# Designing a minibinder for a Shewanella GCN5-related N-acetyltransferase

The target is a GCN5-related N-acetyltransferase from Shewanella: MNDPIELCLASKPELTAIDALEQQCFAGHCYPDFFFRQALDCWANSFWIAKNSQGIVIGYLLASTSAQADTCWILSVAVADTARGQGIGGKLISQLISALPPEVNYIHLTVAPDNPAKALYSRHGFTEYGFESDYFGESEPRVVMRYVKSAPS

The starting design is a 70-residue minibinder: SVQATIEEVEAIEDEAFAKFYGDPRAIELFRLLDDFFQRKNAYNADPTDERRQAIYDQRVLVVKRAAELQ

Backbone model:
């Protein structure tokens, strides 16, 4: 039996743990810590965390609004090394999808072409939508993937 | 069945993340997994015999590559 996992929206007390996950997962190429503090003000309703039974933050997903009101973007997903193989990334993605506001019909993200997460997004209904060979500059190719929300009744 | 095949491949993906994330030897396995789930999404959008068979064909490649990495 896997340990129970709690999914909830991020709040101020979790920011130190979120920064630690960012450092663990993206060492040397992390968002700065003040980015996550501002994310709580800008995108509180699409900033999800996963906690284990001991209350330790073991993953997060941050999604943002965009200039297109019907589209949000996953900006970052991080899962603790010690929690891999428990489907935490997929659980966070599913939580975002289930909590989308009525006006949001699309989720976009970028992913490096050889990143294992591409398969994870495909598993959750994302499809390839575009490609840019220099999305974040020279030698930084990214696939743009898109999820299309099913119409409610 | 298609659903049983999807569940089998989902389990393979879960194990691959646990064992091989970041391992260059597993790049092809993750590519095959991505292609499998793209085929699943196409089948769910329009379930034809051809798309069902494409799922079964890709499952064979995933299982073979996963076994080679053991």

Every structure and binding outcome here is a computed prediction, and none has been measured.

## Helices 1 and 3 of the binder

What does D14Y, in the binder's first helix, do to the starting design? It brings a large predicted loss. Asp14 forms a salt bridge with the target's Arg123, whereas with tyrosine there the binder cannot be placed reliably on the target. Tyrosine has no negative charge to offer the arginine, which is the likely trouble, so Asp14 stays.

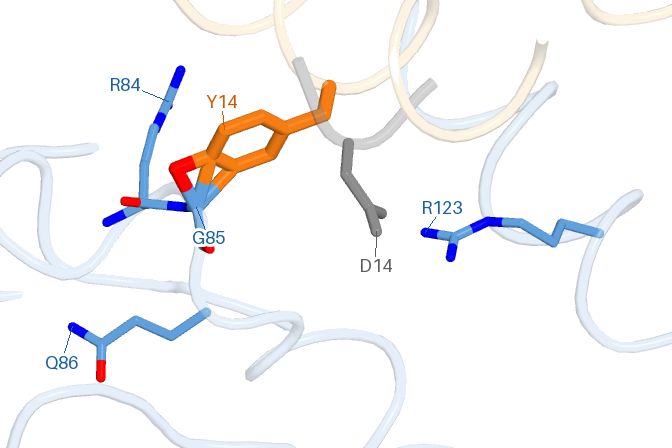
D14Y is shown with the old side chain in gray, the new one in orange, and the target's Arg84, Gly85, Gln86 and Arg123 in blue. Here and below, any dashes link polar atoms that lie close in one sampled model; the discussion ignores those that don't recur across predictions.

How does L61K, in helix 3, compare with the starting design? Computed binding goes up. Neither leucine nor lysine keeps up any contact with the target, so the interface does not explain the gain. A charged side chain may suit this part of the binder's own surface, but that is a guess. Lys61 is carried forward.

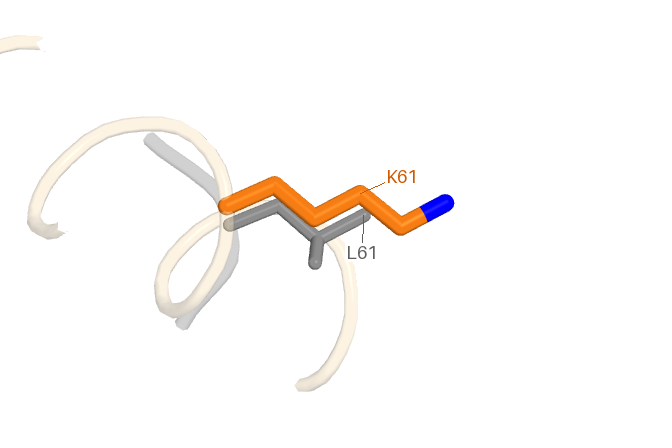
L61K is shown in close-up, with no target residue near enough to draw.

With Lys61 in place, what happens when D14G removes the side chain at position 14? The design scores far below the best design so far. The salt bridge from Asp14 to the target's Arg123 is no longer possible, and the modelled complex becomes uncertain. Glycine can loosen a helix, but since a tiny residue and a bulky one both fare badly, the missing charge is the simpler explanation.

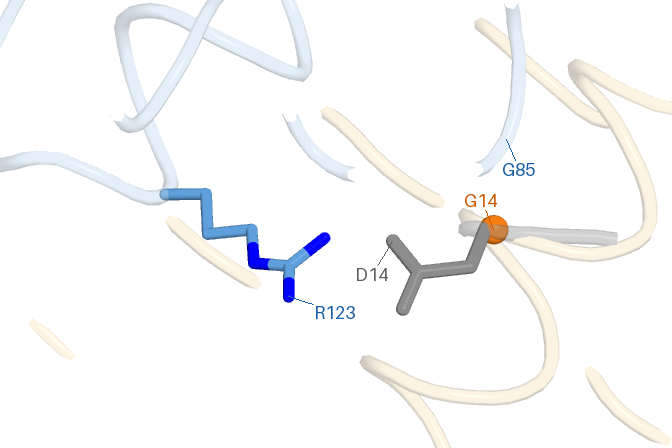
D14G is overlaid on the earlier design's pose, beside the target's Gly85 and Arg123.

What comes of F17M, one turn further along helix 1? This substitution is expected to enhance affinity. Phe17 rests against the target's Pro116 and Leu120, while methionine only brushes Arg84, Gly85 and Pro116. Lighter contact is no obvious reason for a gain, though a side chain without the rigid ring may let the neighboring residues settle more comfortably. Met17 joins Lys61 in the best design so far.

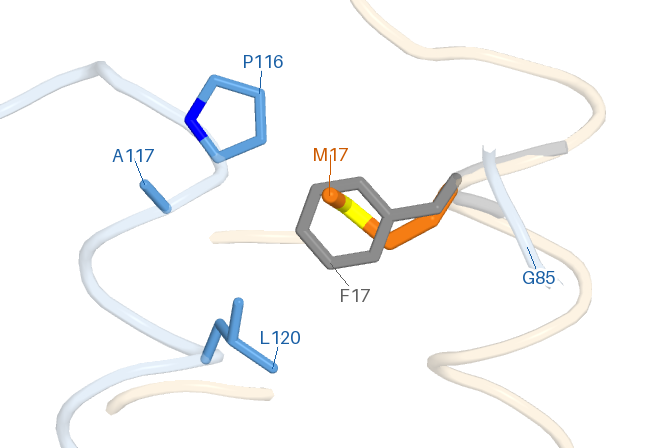
F17M is shown with the target's Gly85, Pro116, Ala117 and Leu120.

## Helix 2 and its approach to the target

How does the design respond to F30T, in helix 2? Computed binding goes down. Both phenylalanine and threonine lie against the target's Pro116, so the partner is unchanged. The difference is probably in the quality of the contact: an aromatic face stacks well on a proline ring, whereas small, partly polar threonine covers less of it. Phe30 is kept.

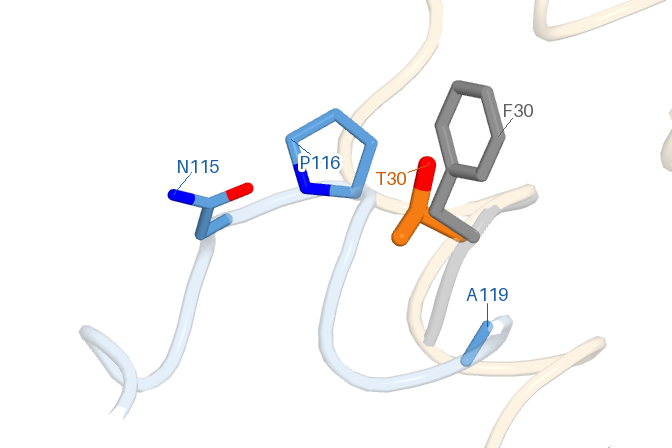
F30T is shown with the target's Asn115, Pro116 and Ala119.

What about Q38E, which swaps an amide for an acid of nearly the same shape? The predicted loss is large. The binder's Gln38 sits against the target's Ser122 and hydrogen-bonds both to it and to the backbone of Phe126. With glutamate, no dependable binding arrangement emerges.

An amide can donate hydrogen bonds as well as accept them, but a carboxylate can only accept. The new charge also arrives near the target's Glu128, which already has the binder's Asp34 close by. Either effect could account for the loss, and Gln38 stays.

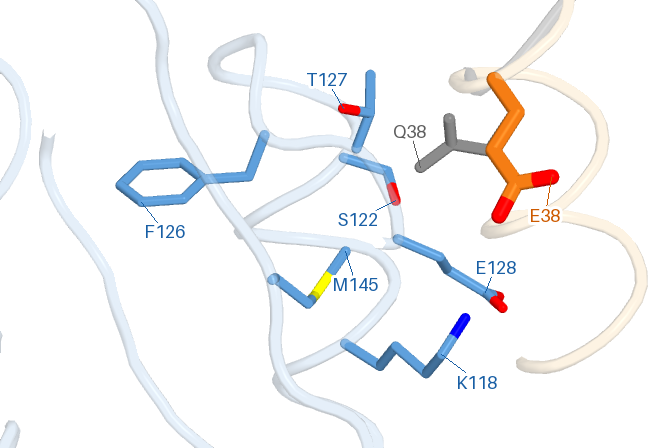
Q38E is overlaid on the earlier design's pose, with the target's Lys118, Ser122, Phe126, Thr127, Glu128 and Met145.

What is the effect of I27R, near the start of helix 2? Computed binding stays about level. Ile27 has no lasting contact with the target, and the longer arginine just grazes the target's Asp114. Opposite charges attract, but a fleeting encounter at the wet edge of an interface is often worth little. The substitution is not adopted.

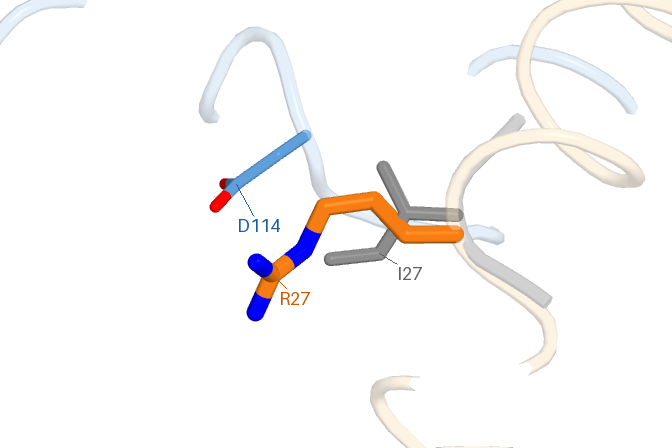
I27R is shown with the target's Asp114.

And what if R25E reverses a charge two residues earlier? The design scores about even with the best design so far. Neither arginine nor glutamate engages the target from this part of helix 2, which probably explains why the sign of the charge matters so little. Arg25 remains.

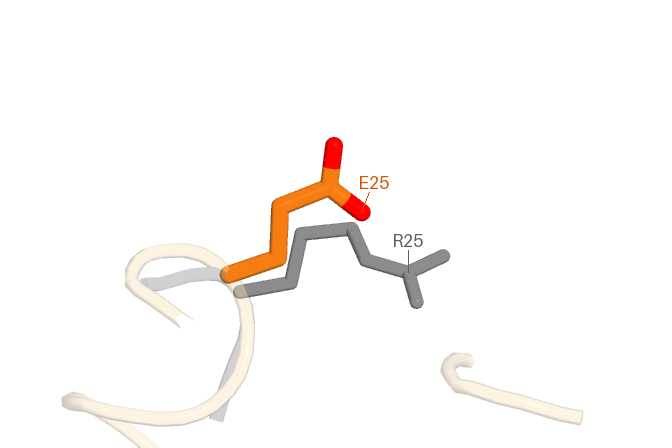
R25E is shown in close-up, with no target residue in drawing range.

## Along helices 1 and 2

Back in helix 1, how does M17I compare with the methionine it replaces? There is no clear predicted change. Methionine lightly touches the target's Arg84, Gly85 and Pro116, while isoleucine settles against Arg84. A flexible chain and a branched one serve about equally, suggesting that this position accepts a medium-sized aliphatic residue without demanding one exact fit. Met17 is retained.

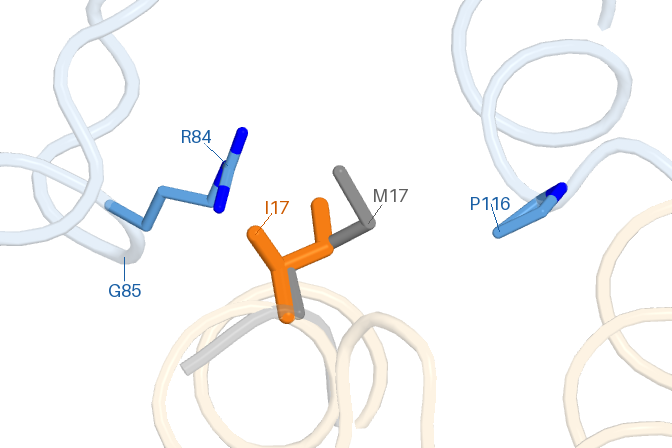
M17I is shown with the target's Arg84, Gly85 and Pro116.

What follows from A11P, in the middle of the same helix? It is expected to reduce affinity sharply. Ala11 makes no regular contact with the target, yet the proline design has no convincing placement on it. Proline lacks the backbone NH that a helix needs for hydrogen bonding, and it tends to introduce a kink. Here it probably disturbs the stretch that presents Glu10, Glu13 and Asp14 to the target's Arg123, so Ala11 stays.

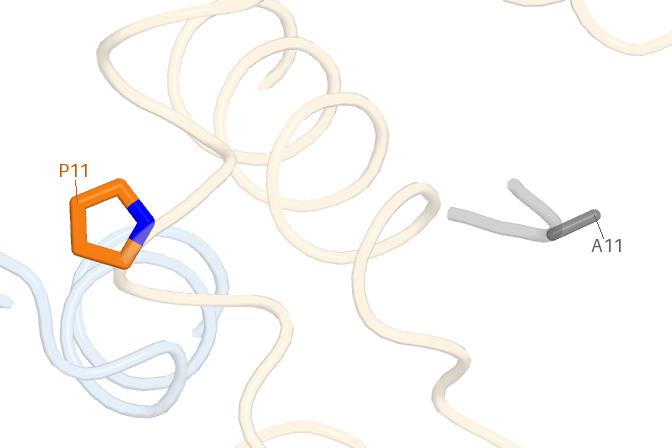
A11P is overlaid on the earlier design's pose, with no target residue close enough to appear.

How does position 30 in helix 2 take to F30R? Computed binding drops steeply. Phe30 covers the target's Pro116, and with arginine in its place the prediction no longer settles on a trustworthy complex. A flexible, charged side chain is probably a poor cover for the nonpolar proline ring. Together with the threonine result, this points to a preference for a broad hydrophobic face, and Phe30 is kept again.

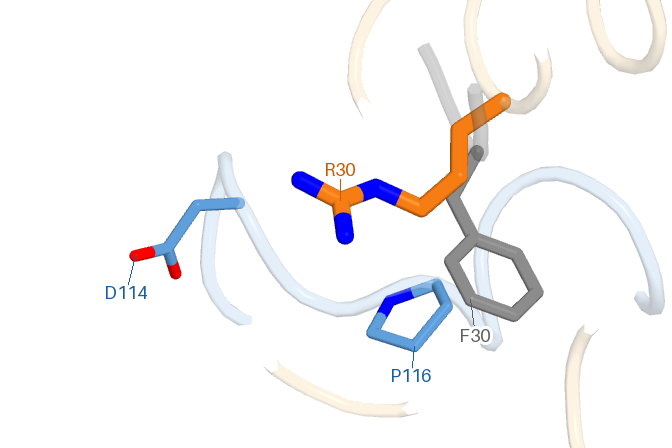
F30R is shown with the target's Asp114 and Pro116.

Next door, what does R31L do? Predicted affinity is essentially unchanged. The binder's Arg31 skims the target's Asp114, and leucine skims Pro113 instead. One marginal contact replaces another, so this position seems to lie on the rim of the interface. Arg31 is left as it is.

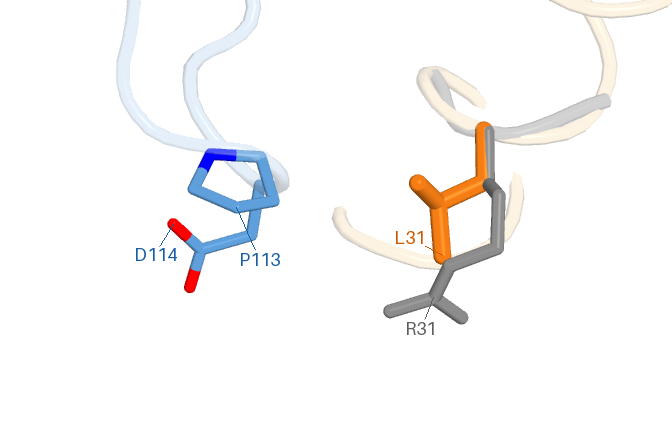
R31L is shown with the target's Pro113 and Asp114.

## Around the target's Arg123

Where does F37Q, further along helix 2, leave the design? It scores far below the best design so far. Phe37 lies against the target's Ser122 and Arg123, while the glutamine design cannot be positioned with any certainty. An aromatic ring offers a flat surface for the long arginine side chain to rest on, and a smaller, polar amide presumably cannot supply the same support. Phe37 stays.

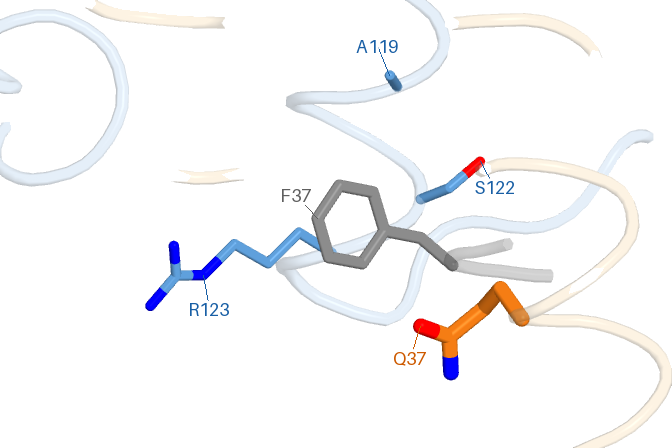
F37Q is shown with the target's Ala119, Ser122 and Arg123.

What happens when D14F puts a phenylalanine at position 14 in helix 1? The result is another large predicted loss. Asp14 pairs with the target's Arg123, and phenylalanine leaves the binding arrangement unresolved. Tyrosine, glycine and phenylalanine differ in size and polarity, but all lack the carboxylate. That common feature suggests the acid is what this position needs, and Asp14 is retained.

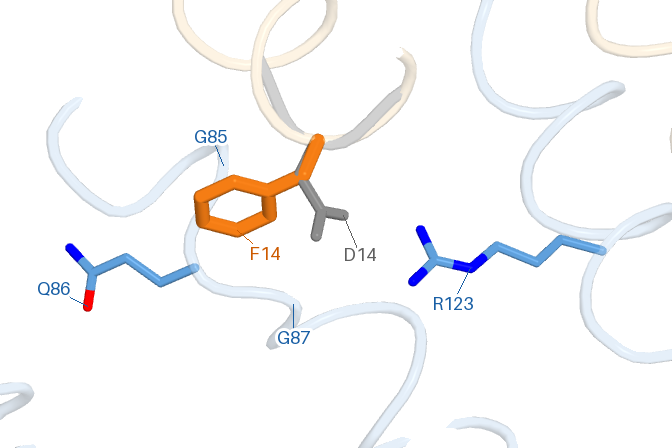
D14F is overlaid on the earlier design's pose, with the target's Gly85, Gln86, Gly87 and Arg123.

How does the neighboring position respond to E13L? The substitution gives a predicted gain. The binder's Glu13 forms a salt bridge with the target's Arg123 and a hydrogen bond to the backbone of Leu120. Leucine gives these up and nestles against Ala119, Leu120 and Arg123.

Alanine, leucine and the hydrocarbon stem of arginine make a largely nonpolar patch. Covering it with leucine probably pays better than holding a charged group there, particularly as other acids on helix 1 remain available to Arg123. Leu13 is carried forward alongside Met17 and Lys61.

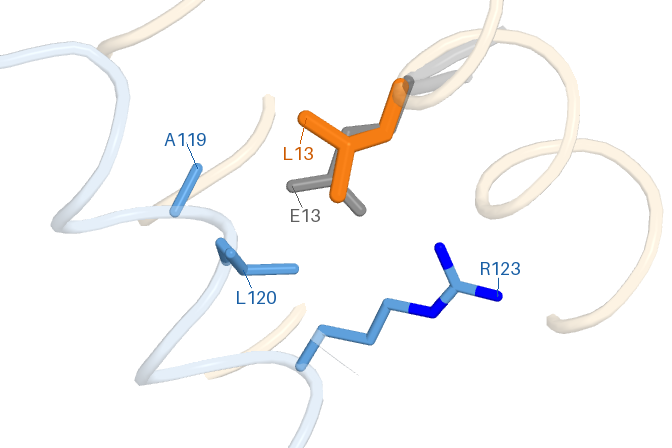
E13L is shown with the target's Ala119, Leu120 and Arg123.

What does E10D do by shortening an acid one turn earlier in helix 1? Computed binding holds roughly steady. Glu10 leans on the target's Arg123 and forms a salt bridge with it. Aspartate keeps the salt bridge and has a backbone hydrogen bond with that arginine in place of the close packing. The preserved charge pairing probably explains the tie, and Glu10 stays.

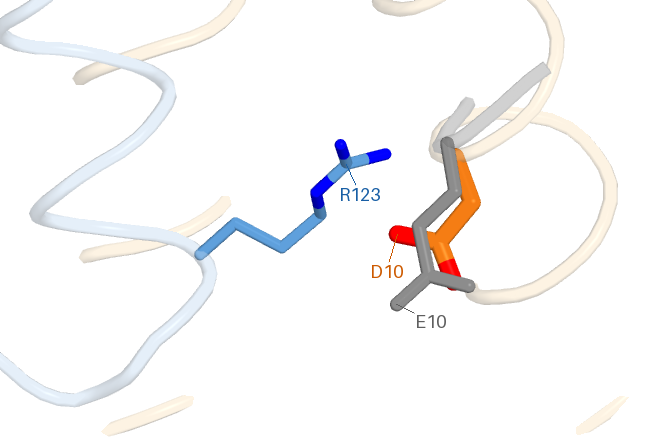
E10D is shown with the target's Arg123.

## What this target wants from a binder

The best design overall combines E13L, F17M and L61K. It scores far above the starting design, and its interface is predicted with confidence.

Its sequence is: SVQATIEEVEAILDEAMAKFYGDPRAIELFRLLDDFFQRKNAYNADPTDERRQAIYDQRVKVVKRAAELQ

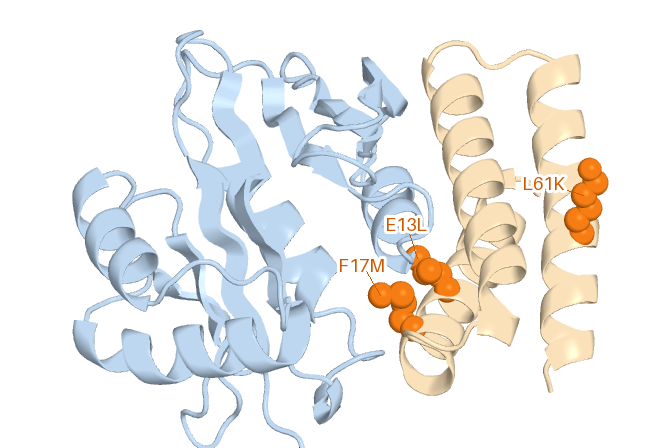
The whole final complex is shown with the target in pale blue, the binder in pale orange, and the side chains that differ from the start as orange spheres.

The predictions favor a binder that grips the target's helix from Pro116 to Arg123, surrounding that arginine with both acids and hydrophobic side chains. On binder helix 1, position 10 can be glutamate or aspartate, and position 13 does better as leucine than as glutamate. Position 14 is best left as aspartate: every replacement tried brings a large predicted loss, although its salt bridge is not among the contacts seen in the final model. At position 17, methionine is preferred to phenylalanine, and isoleucine does about as well as methionine.

On binder helix 2, the predictions favor aromatic rings at position 30, over the target's Pro116, and at position 37, against Ser122 and Arg123. They also favor the neutral amide of Gln38 for hydrogen bonding to Ser122 and Phe126.

Other modelled contacts are untested by substitution. The binder's Tyr21 meets the target's Arg84 and Pro116, Asp34 pairs with Lys118, and Lys40 and Asn41 hydrogen-bond to the target's backbone. Binder positions 25, 27 and 31 tolerate the changes tried, and lysine is favored at 61 for reasons the contacts leave open.

The changes to avoid, on these predictions, are removing the acid at 14, putting polar or charged residues in place of the rings at 30 and 37, adding a negative charge at 38, and placing proline within helix 1.